# Antibody Fv substitutions against a Thiothrix DUF2188 protein

The target was a DUF2188 domain-containing protein from Thiothrix, possibly a single domain of it.

Target sequence: MNRTYSVYHDGVELLETESRRQAIQLAKAKADEWQAAIHIYENDEITGDQWLIMRVEPTQGKEVSP

Starting antibody Fv: VH: QVQLQESGPGLVKPSETLSLTCTVSGGSINEDGDHWGWIRQPPGKGLEWIGSINFGGTTYYNPSLKSRVTISVDTSKNQFSLKMNSMTAADTAVYYCARLREFRSYFSRGQLTVLFEYWGQGTLVTVSS VL: QSALTQPPSVSGAPGQRVAISCTGSSAYIGAGNYVHWYQQLPRTAPKLLIYGNNKRRSGVPDRFSGSQSGTSASLVITGLQPEDEADYFCQSYDSNISVVVFGTGTKVTVL

Predicted structure:
């Protein structure tokens, strides 16, 4: 497998997984728990490149965006 | 493939507000993970980053320009915009919009970085009375 | 002074090697920062050439290479071609304060 996903908060990796679904589930849970944006990167295991593919925002307590 | 096109007035009077729009085609501005930004280049001179905005609406500005710059997104039109107040002759430049990507390297554990993946063609803005 | 300094110009004959330096403080180069390079052909927009210090964007000829050491980065063009005549800019990012900086730019002239 050449595709994995890394979940980050404030520069710290919380999880690395082959499951996009698991990455999204954790990111949503932590975004709500910490009231912070959680970032998901797609990893190219051959080159080592990590590209941001998703920013997960809190769903609870969040004010209406502009 | 994503394409970007700047639009707006080519001439602005001193002290007035510049308003530019970037239209994105071949992709959605509403996609997660992407930043959208503005860069300028005075004729014959270098590049200066103005600012950027991410999908969630968070803005980042060049500290030297922050007091007079606003970047916003209109997802319904697939556009993002730049407003710059109090224009002077020193602001005469070609203005570019761009798609930015957030990148890091897994192997080197390097710091987060941002790079400019795609650029618009640029539009010249002249500030003159 | 600019945060990232490049020589104003370099020149070479076709087939020769030219190098463009990009120097700055440790806030911008070194300590895990990445340097990216852009090529700007005359009267066109810049385009991404090298990213992550030394990785070529798809479609970029292998005569272009990048490197980083200490507080300096370098773009090298081997086998210089007439179409390489352009302005070249380095760029970095300070993730602590979320600031993008560009180098001062280098004009490459092919003799």
């Amino acid at each position: 497998m050449n595709r994995t996903y890394s979940v980050y908060h404030d520069g710290v990796e919380l999880l690395e997984t082959e499951s996009r679904r698991q990455a999204i589930q954790l990111a949503k849970a932590k975004a709500d728990e910490w009231q912070a944006a959680i970032h998901i990167y797609e990893n190219d295991e051959i080159t080592g490149d990590q590209w941001l593919i998703m920013r997960v925002e809190p769903t609870q307590g969040k004010e209406v965006s502009p | 493939q994503v394409q970007l096109q700047e639009s707006g007035p080519g001439l602005v009077k001193p002290s007035e507000t510049l308003s530019l729009t970037c239209t994105v085609s071949g992709g959605s501005i509403n996609e997660d993970g992407d930043h959208w930004g503005w860069i300028r280049q005075p004729p014959g001179k270098g590049l200066e980053w103005i600012g950027s905005i991410n999908f969630g609406g968070t803005t980042y500005y060049n500290p030297s320009l922050k007091s007079r710059v606003t970047i916003s997104v209109d997802t319904s039109k697939n556009q993002f915009s730049l407003k710059m107040n109090s224009m002077t002759a020193a602001d005469t430049a070609v203005y570019y919009c761009a798609r930015l990507r957030e990148f890091r390297s897994y192997f080197s554990r390097g710091q987060l970085t941002v790079l400019f993946e795609y650029w618009g063609q640029g539009t010249l803005v002249t500030v003159s009375s | 002074q600019s945060a990232l300094t490049q020589p104003p110009s370099v020149s070479g004959a076709p087939g020769q090697r030219v190098a463009i330096s990009c120097t700055g403080s440790s806030a911008y180069i070194g300590a895990g920062n990445y340097v990216h390079w852009y090529q700007q052909l005359p009267r066109t927009a810049p385009k991404l050439l090298i990213y992550g210090n030394n990785k070529r964007r798809s479609g970029v000829p292998d005569r272009f290479s990048g490197s980083q050491s200490g507080t300096s980065a370098s773009l090298v063009i081997t086998g210089l071609q007439p179409e390489d005549e352009a302005d070249y800019f380095c760029q970095s990012y300070d993730s602590n304060i979320s600031v993008v900086v560009f180098g001062t730019g280098t004009k490459v002239t092919v003799l």

The site centred on the target strand from Gly48 to Arg55, with the preceding Glu45–Thr47 loop and strand residues including Tyr8, Glu16, Tyr41 and Asn43. All structures and binding effects here were computed, and none was measured.

Binder residues carry H: (heavy chain) or L: (light chain), and unprefixed residues belong to the target. Numbering is sequential along each chain. Each trial was compared with the parent, the best design up to that point.

## Trial 1: H:G33P

With H:G33P, predicted binding stayed about where it was. In CDR-H1, glycine had only grazed Leu52 through Arg55, whereas proline packed against Leu52, Ile53 and Met54 and hydrogen-bonded to Arg55 through its backbone. H:Tyr106 also reached Asn43, but H:Asp32 lost its packing on Met54 and H:Glu102 on Tyr41. Gains and losses may have cancelled, and the parent was kept.

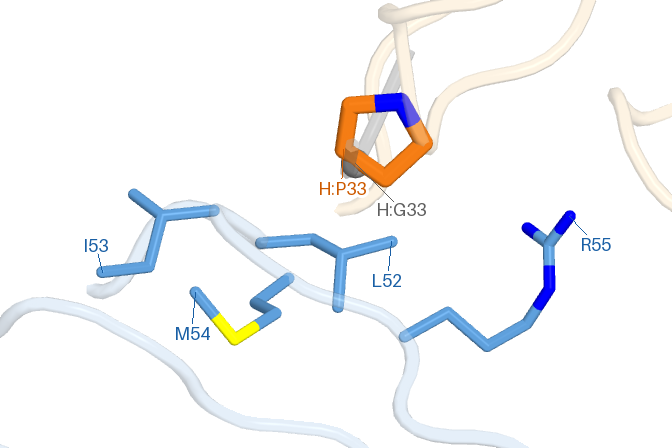
H:G33P beside Leu52, Ile53, Met54 and Arg55, with the old side chain gray, the new one orange and target residues blue. These views use one predicted model apiece and draw its polar contacts as dashes; the text counts only contacts that most of the models share.

## Trial 2: H:Y106F

The binding prediction for H:Y106F was essentially unchanged. Phenylalanine at this CDR-H3 position kept the backbone hydrogen bond with Gly48 and the packing against Gly48 and Gln50, and added Asn43. The tyrosine hydroxyl thus seemed dispensable in this parent, which was retained.

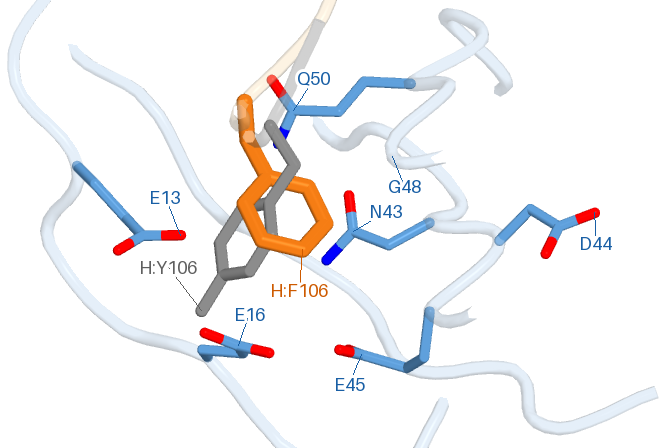
H:Y106F with Asn43, Gly48 and Gln50.

## Trial 3: H:R104Y

H:R104Y compromised predicted affinity and was dropped. The CDR-H3 arginine had lain against Tyr8, Tyr41 and Gln50 while its backbone paired with Gln50. The variant could not be placed reliably, so its contacts were unknown. A long, flexible cation may suit this aromatic patch better than a rigid ring.

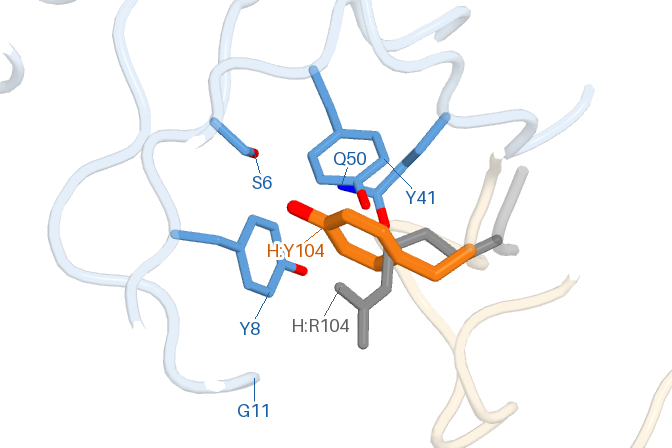
H:R104Y laid onto the parent's pose, near Tyr8, Tyr41 and Gln50.

## Trial 4: L:K55H

The L:K55H variant underperformed the parent in modelled binding and was set aside. The CDR-L2 lysine had packed against Asp49, formed a salt bridge with it and hydrogen-bonded to the Thr47 backbone. Histidine gave no dependable model. Being shorter and mostly uncharged, it probably could not replace that ammonium group.

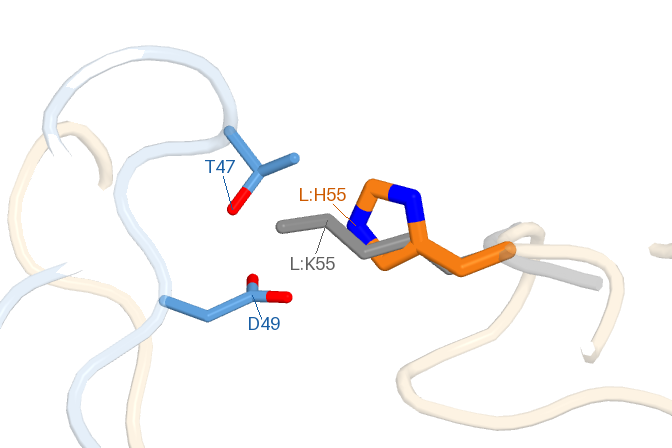
L:K55H with Thr47 and Asp49.

## Trial 5: H:D32E

Benchmarked against the parent, H:D32E ranked about equally for predicted binding. Aspartate in CDR-H1 had rested on Met54, while the longer glutamate merely brushed Ile53. Next door, H:Gly33 gained a backbone hydrogen bond with Ile53, perhaps offsetting the lost packing. The parent stayed.

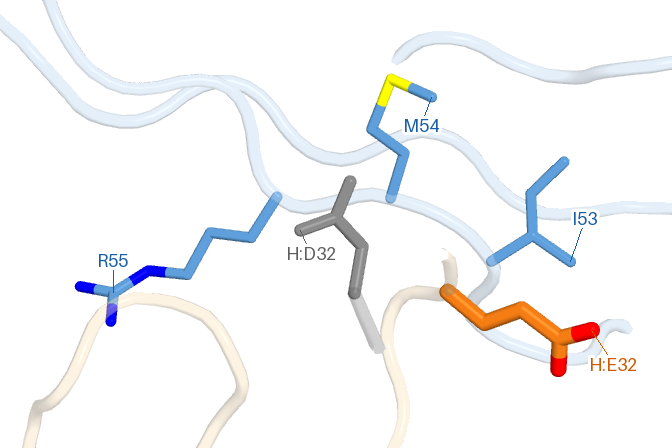
H:D32E beside Ile53, Met54 and Arg55.

## Trial 6: L:K55W

Introducing L:K55W weakened predicted binding, so lysine remained. Like histidine, tryptophan left the binding geometry uncertain. Neither ring offers a positive charge on a flexible arm, which suggested that lysine's reach to Asp49 and the Thr47 backbone mattered more than bulk.

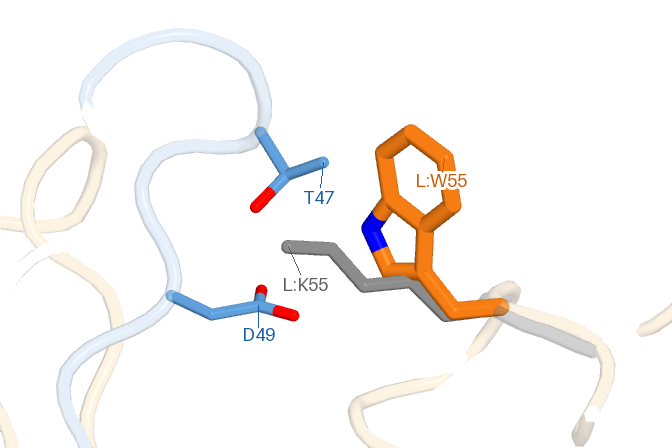
L:K55W laid onto the parent's pose, near Thr47 and Asp49.

## Trial 7: H:E102D

When it came to H:E102D, predicted binding got better, and this variant became the parent. Aspartate kept this CDR-H3 position's packing and backbone hydrogen bond with Leu52, but gave up glutamate's packing and hydrogen bond with Tyr41. Those contacts did not explain the gain, although a shorter side chain may have fitted more easily against the strand.

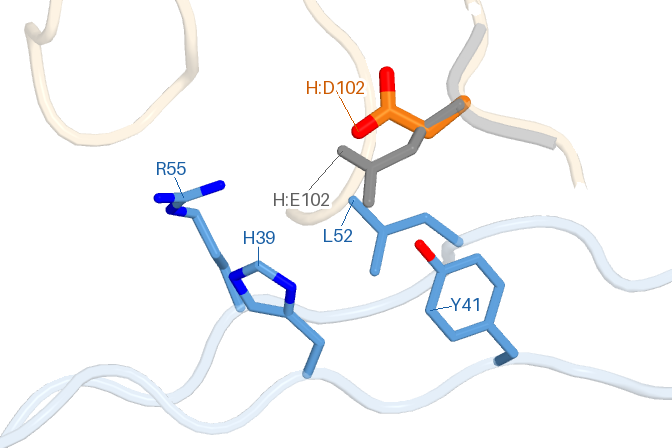
H:E102D with Tyr41 and Leu52.

## Trial 8: L:Y51F

For L:Y51F, the prediction was weaker binding than the new parent's. This framework residue still packed against Trp51, but without its hydroxyl it lost the hydrogen bond to Asp49. The bonds from L:Lys55 to the Thr47 backbone and from H:Arg101 to the Leu52 backbone also disappeared, although H:Gly33 gained backbone pairing with Ile53. The hydroxyl may have helped organize nearby polar contacts, and tyrosine was kept.

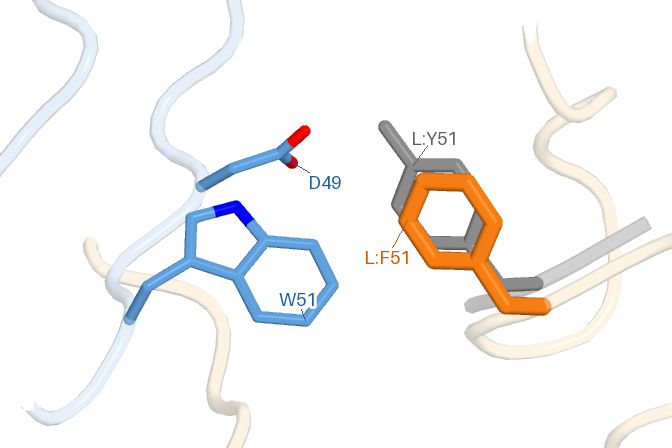
L:Y51F with Asp49 and Trp51.

## Trial 9: H:S105A

H:S105A lowered predicted affinity and was not carried forward. Serine in CDR-H3 had only skimmed Gly48 and Gln50, and alanine skimmed Gly48 alone. Such faint contacts explained little, though serine might have supported the loop's shape.

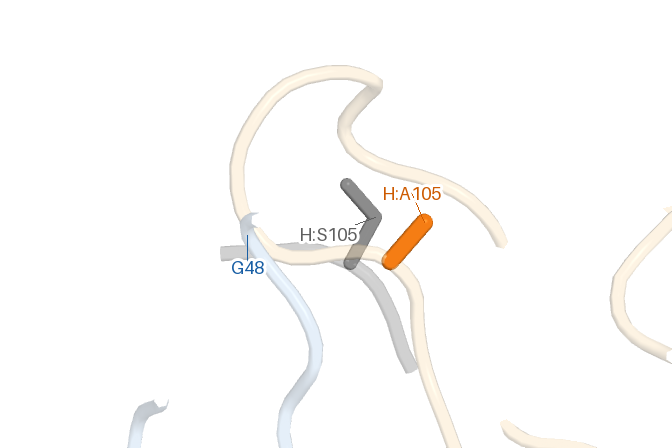
H:S105A beside Gly48.

## Trial 10: H:R101Y + H:R104K

Modelled binding of H:R101Y + H:R104K fell far below the parent's, and the pair was discarded. In CDR-H3, H:Arg101 had packed against Trp51 and hydrogen-bonded to the Leu52 backbone, while H:Arg104 had met Tyr8, Tyr41 and Gln50. No trustworthy arrangement emerged for the variant. Flat guanidinium groups can stack on aromatic rings, which may have favored the arginines, but neither substitution could be blamed individually.

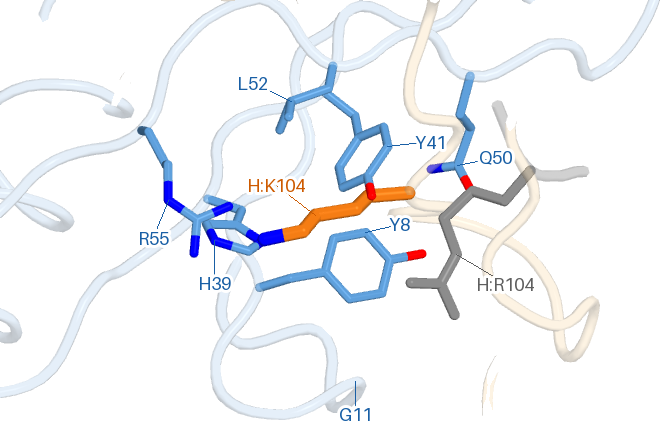
H:R104K laid onto the parent's pose, near Tyr8, Tyr41 and Gln50.

## Trial 11: H:Y106L + H:L112Y

Set against the parent, H:Y106L + H:L112Y ranked far higher for predicted binding and replaced it. H:Leu106 kept the Gly48 backbone bond and the packing on Gly48 and Gln50, and picked up Asn43. It lost the packing and hydrogen bond that tyrosine had made with Glu16 in this parent.

Further along CDR-H3, H:Tyr112 only grazed Tyr41, where leucine had packed, and H:Arg101 lost its bond to the Leu52 backbone. These shifts did not account for so large a gain, and neither substitution could be credited alone.

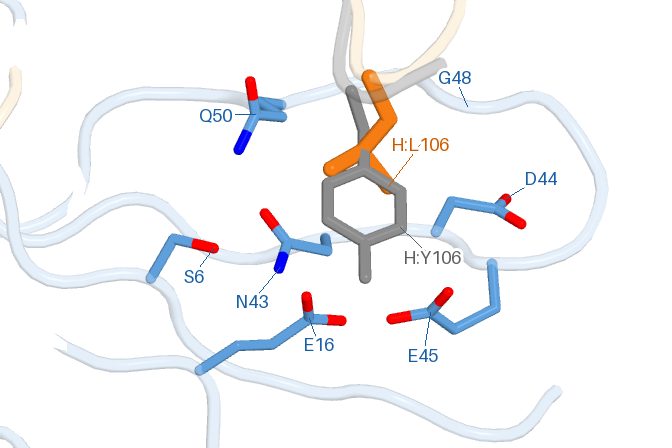
H:Y106L with Glu16, Asn43, Gly48 and Gln50.

## Trial 12: H:S105T

Once H:S105T was introduced, predicted binding weakened, and serine stayed. Threonine touched Gly48 and Gln50 as lightly as serine had, but H:Phe107 lost its packing on Thr47. Since alanine had also fared worse, the loop may have preferred a side chain both polar and unbranched.

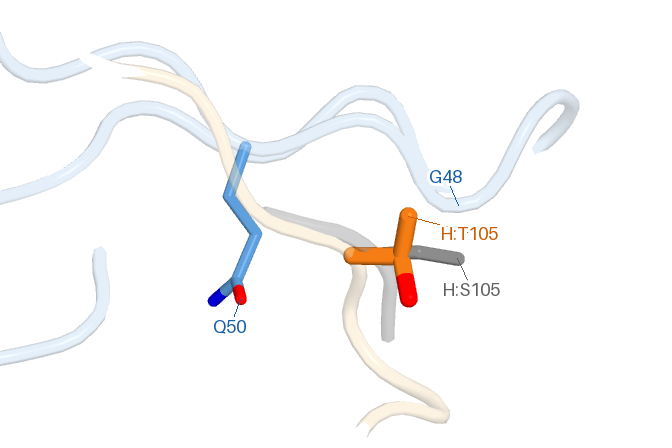
H:S105T beside Gly48 and Gln50.

## Trial 13: L:Y51L

With L:Y51L, predicted binding got far worse, and the substitution was dropped. Leucine still packed against Trp51 but lost both the hydrogen bond and the packing with Asp49. As with phenylalanine, L:Lys55 let go of the Thr47 backbone. The steeper fall suggested that the ring contributed as well as the hydroxyl, although the parents differed.

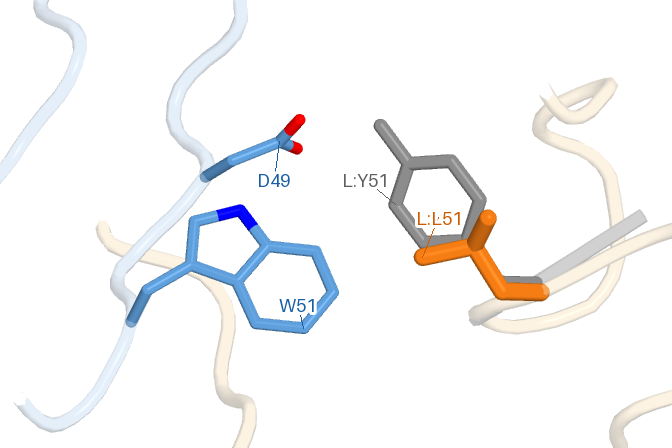
L:Y51L with Asp49 and Trp51.

## Trial 14: H:D102P

The prediction for H:D102P was much weaker binding, so aspartate was retained. It had packed against Leu52 and paired with its backbone, whereas the proline variant had no reliable placement. Proline lacks an amide hydrogen and restricts the backbone, either of which could have disrupted that pairing.

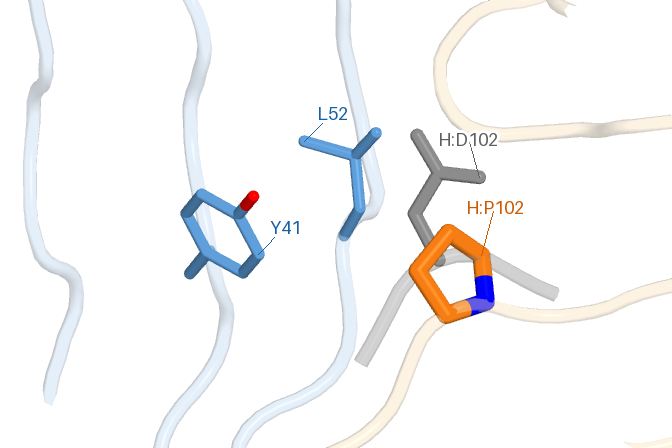
H:D102P with Tyr41 and Leu52.

## Trial 15: H:D102A + H:L106Y

H:D102A + H:L106Y severely compromised predicted affinity and was not adopted. The original residues had paired with the backbone at Leu52 and Gly48, respectively, but the variant's contacts could not be established. Either removing the carboxylate or restoring the larger ring might have been responsible. Because position 102 changed too, this reversal did not isolate the value of H:Leu106.

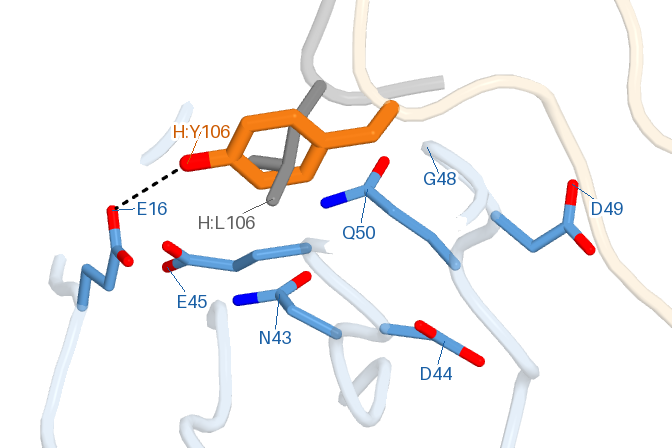
H:L106Y with Asn43, Gly48 and Gln50.

## Trial 16: H:H35S

The H:H35S variant outperformed the parent in modelled binding and was adopted. Histidine in CDR-H1 had made no persistent target contact, whereas serine hydrogen-bonded to Arg55. H:Asp102 also gained packing and a hydrogen bond with Tyr41. The small hydroxyl side chain plausibly gave Arg55 both room and an acceptor.

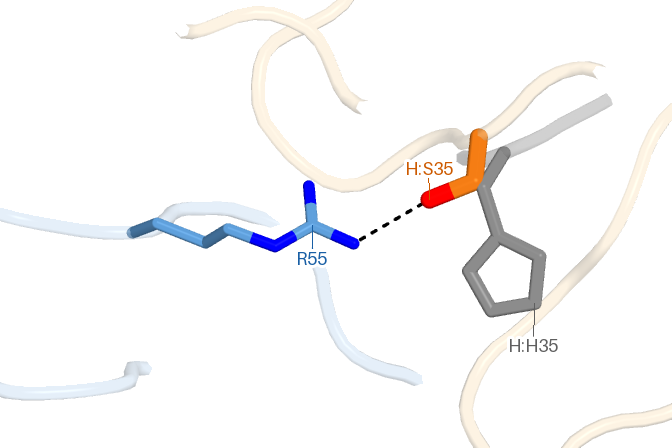
H:H35S with Arg55.

## The resulting design

The best design carried H:H35S + H:E102D + H:Y106L + H:L112Y. Its predicted binding was far better than the starting Fv's, although the modelled interface was only moderately certain.

Final sequence: VH: QVQLQESGPGLVKPSETLSLTCTVSGGSINEDGDSWGWIRQPPGKGLEWIGSINFGGTTYYNPSLKSRVTISVDTSKNQFSLKMNSMTAADTAVYYCARLRDFRSLFSRGQYTVLFEYWGQGTLVTVSS VL: QSALTQPPSVSGAPGQRVAISCTGSSAYIGAGNYVHWYQQLPRTAPKLLIYGNNKRRSGVPDRFSGSQSGTSASLVITGLQPEDEADYFCQSYDSNISVVVFGTGTKVTVL

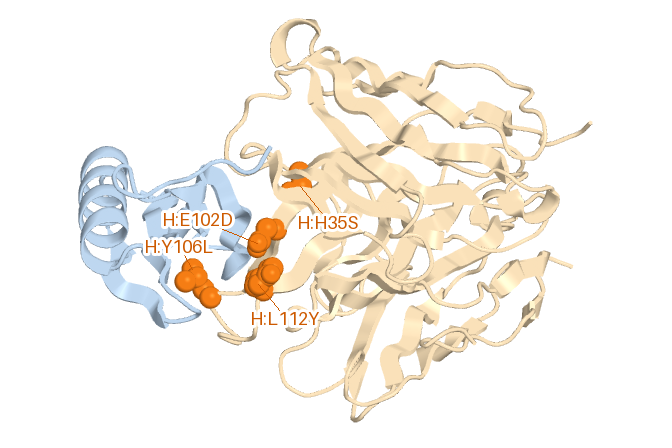
The whole final complex, with the target pale blue, the binder pale orange and side chains differing from the start as orange spheres.

## What the predictions favored at this site

The predictions favored a CDR-H3 that paired its backbone with the target strand, through H:Asp102 at Leu52, H:Arg104 at Gln50 and H:Leu106 at Gly48. They preferred a short acid at H:102, arginine against the target tyrosines at H:104 and serine at H:105. Leucine at H:106 was supported only together with H:Tyr112. H:Arg101, H:Phe103 and H:Leu115 covered Trp51, and H:Phe107 rested on Thr47 and Gly48, though none was varied alone.

Around Asp49, the models favored an aromatic hydrogen-bond donor at L:Tyr51 and a flexible cation at L:Lys55. Arg55 suited a small polar partner, H:Ser35, alongside the backbone of H:Asp32 to H:Asp34.

The changes to avoid, by these predictions, were proline at H:102, tyrosine at H:104, alanine or threonine at H:105, aromatic rings at L:55 and loss of the L:Tyr51 hydroxyl. The pairs H:R101Y + H:R104K and H:D102A + H:L106Y were also strongly disfavored.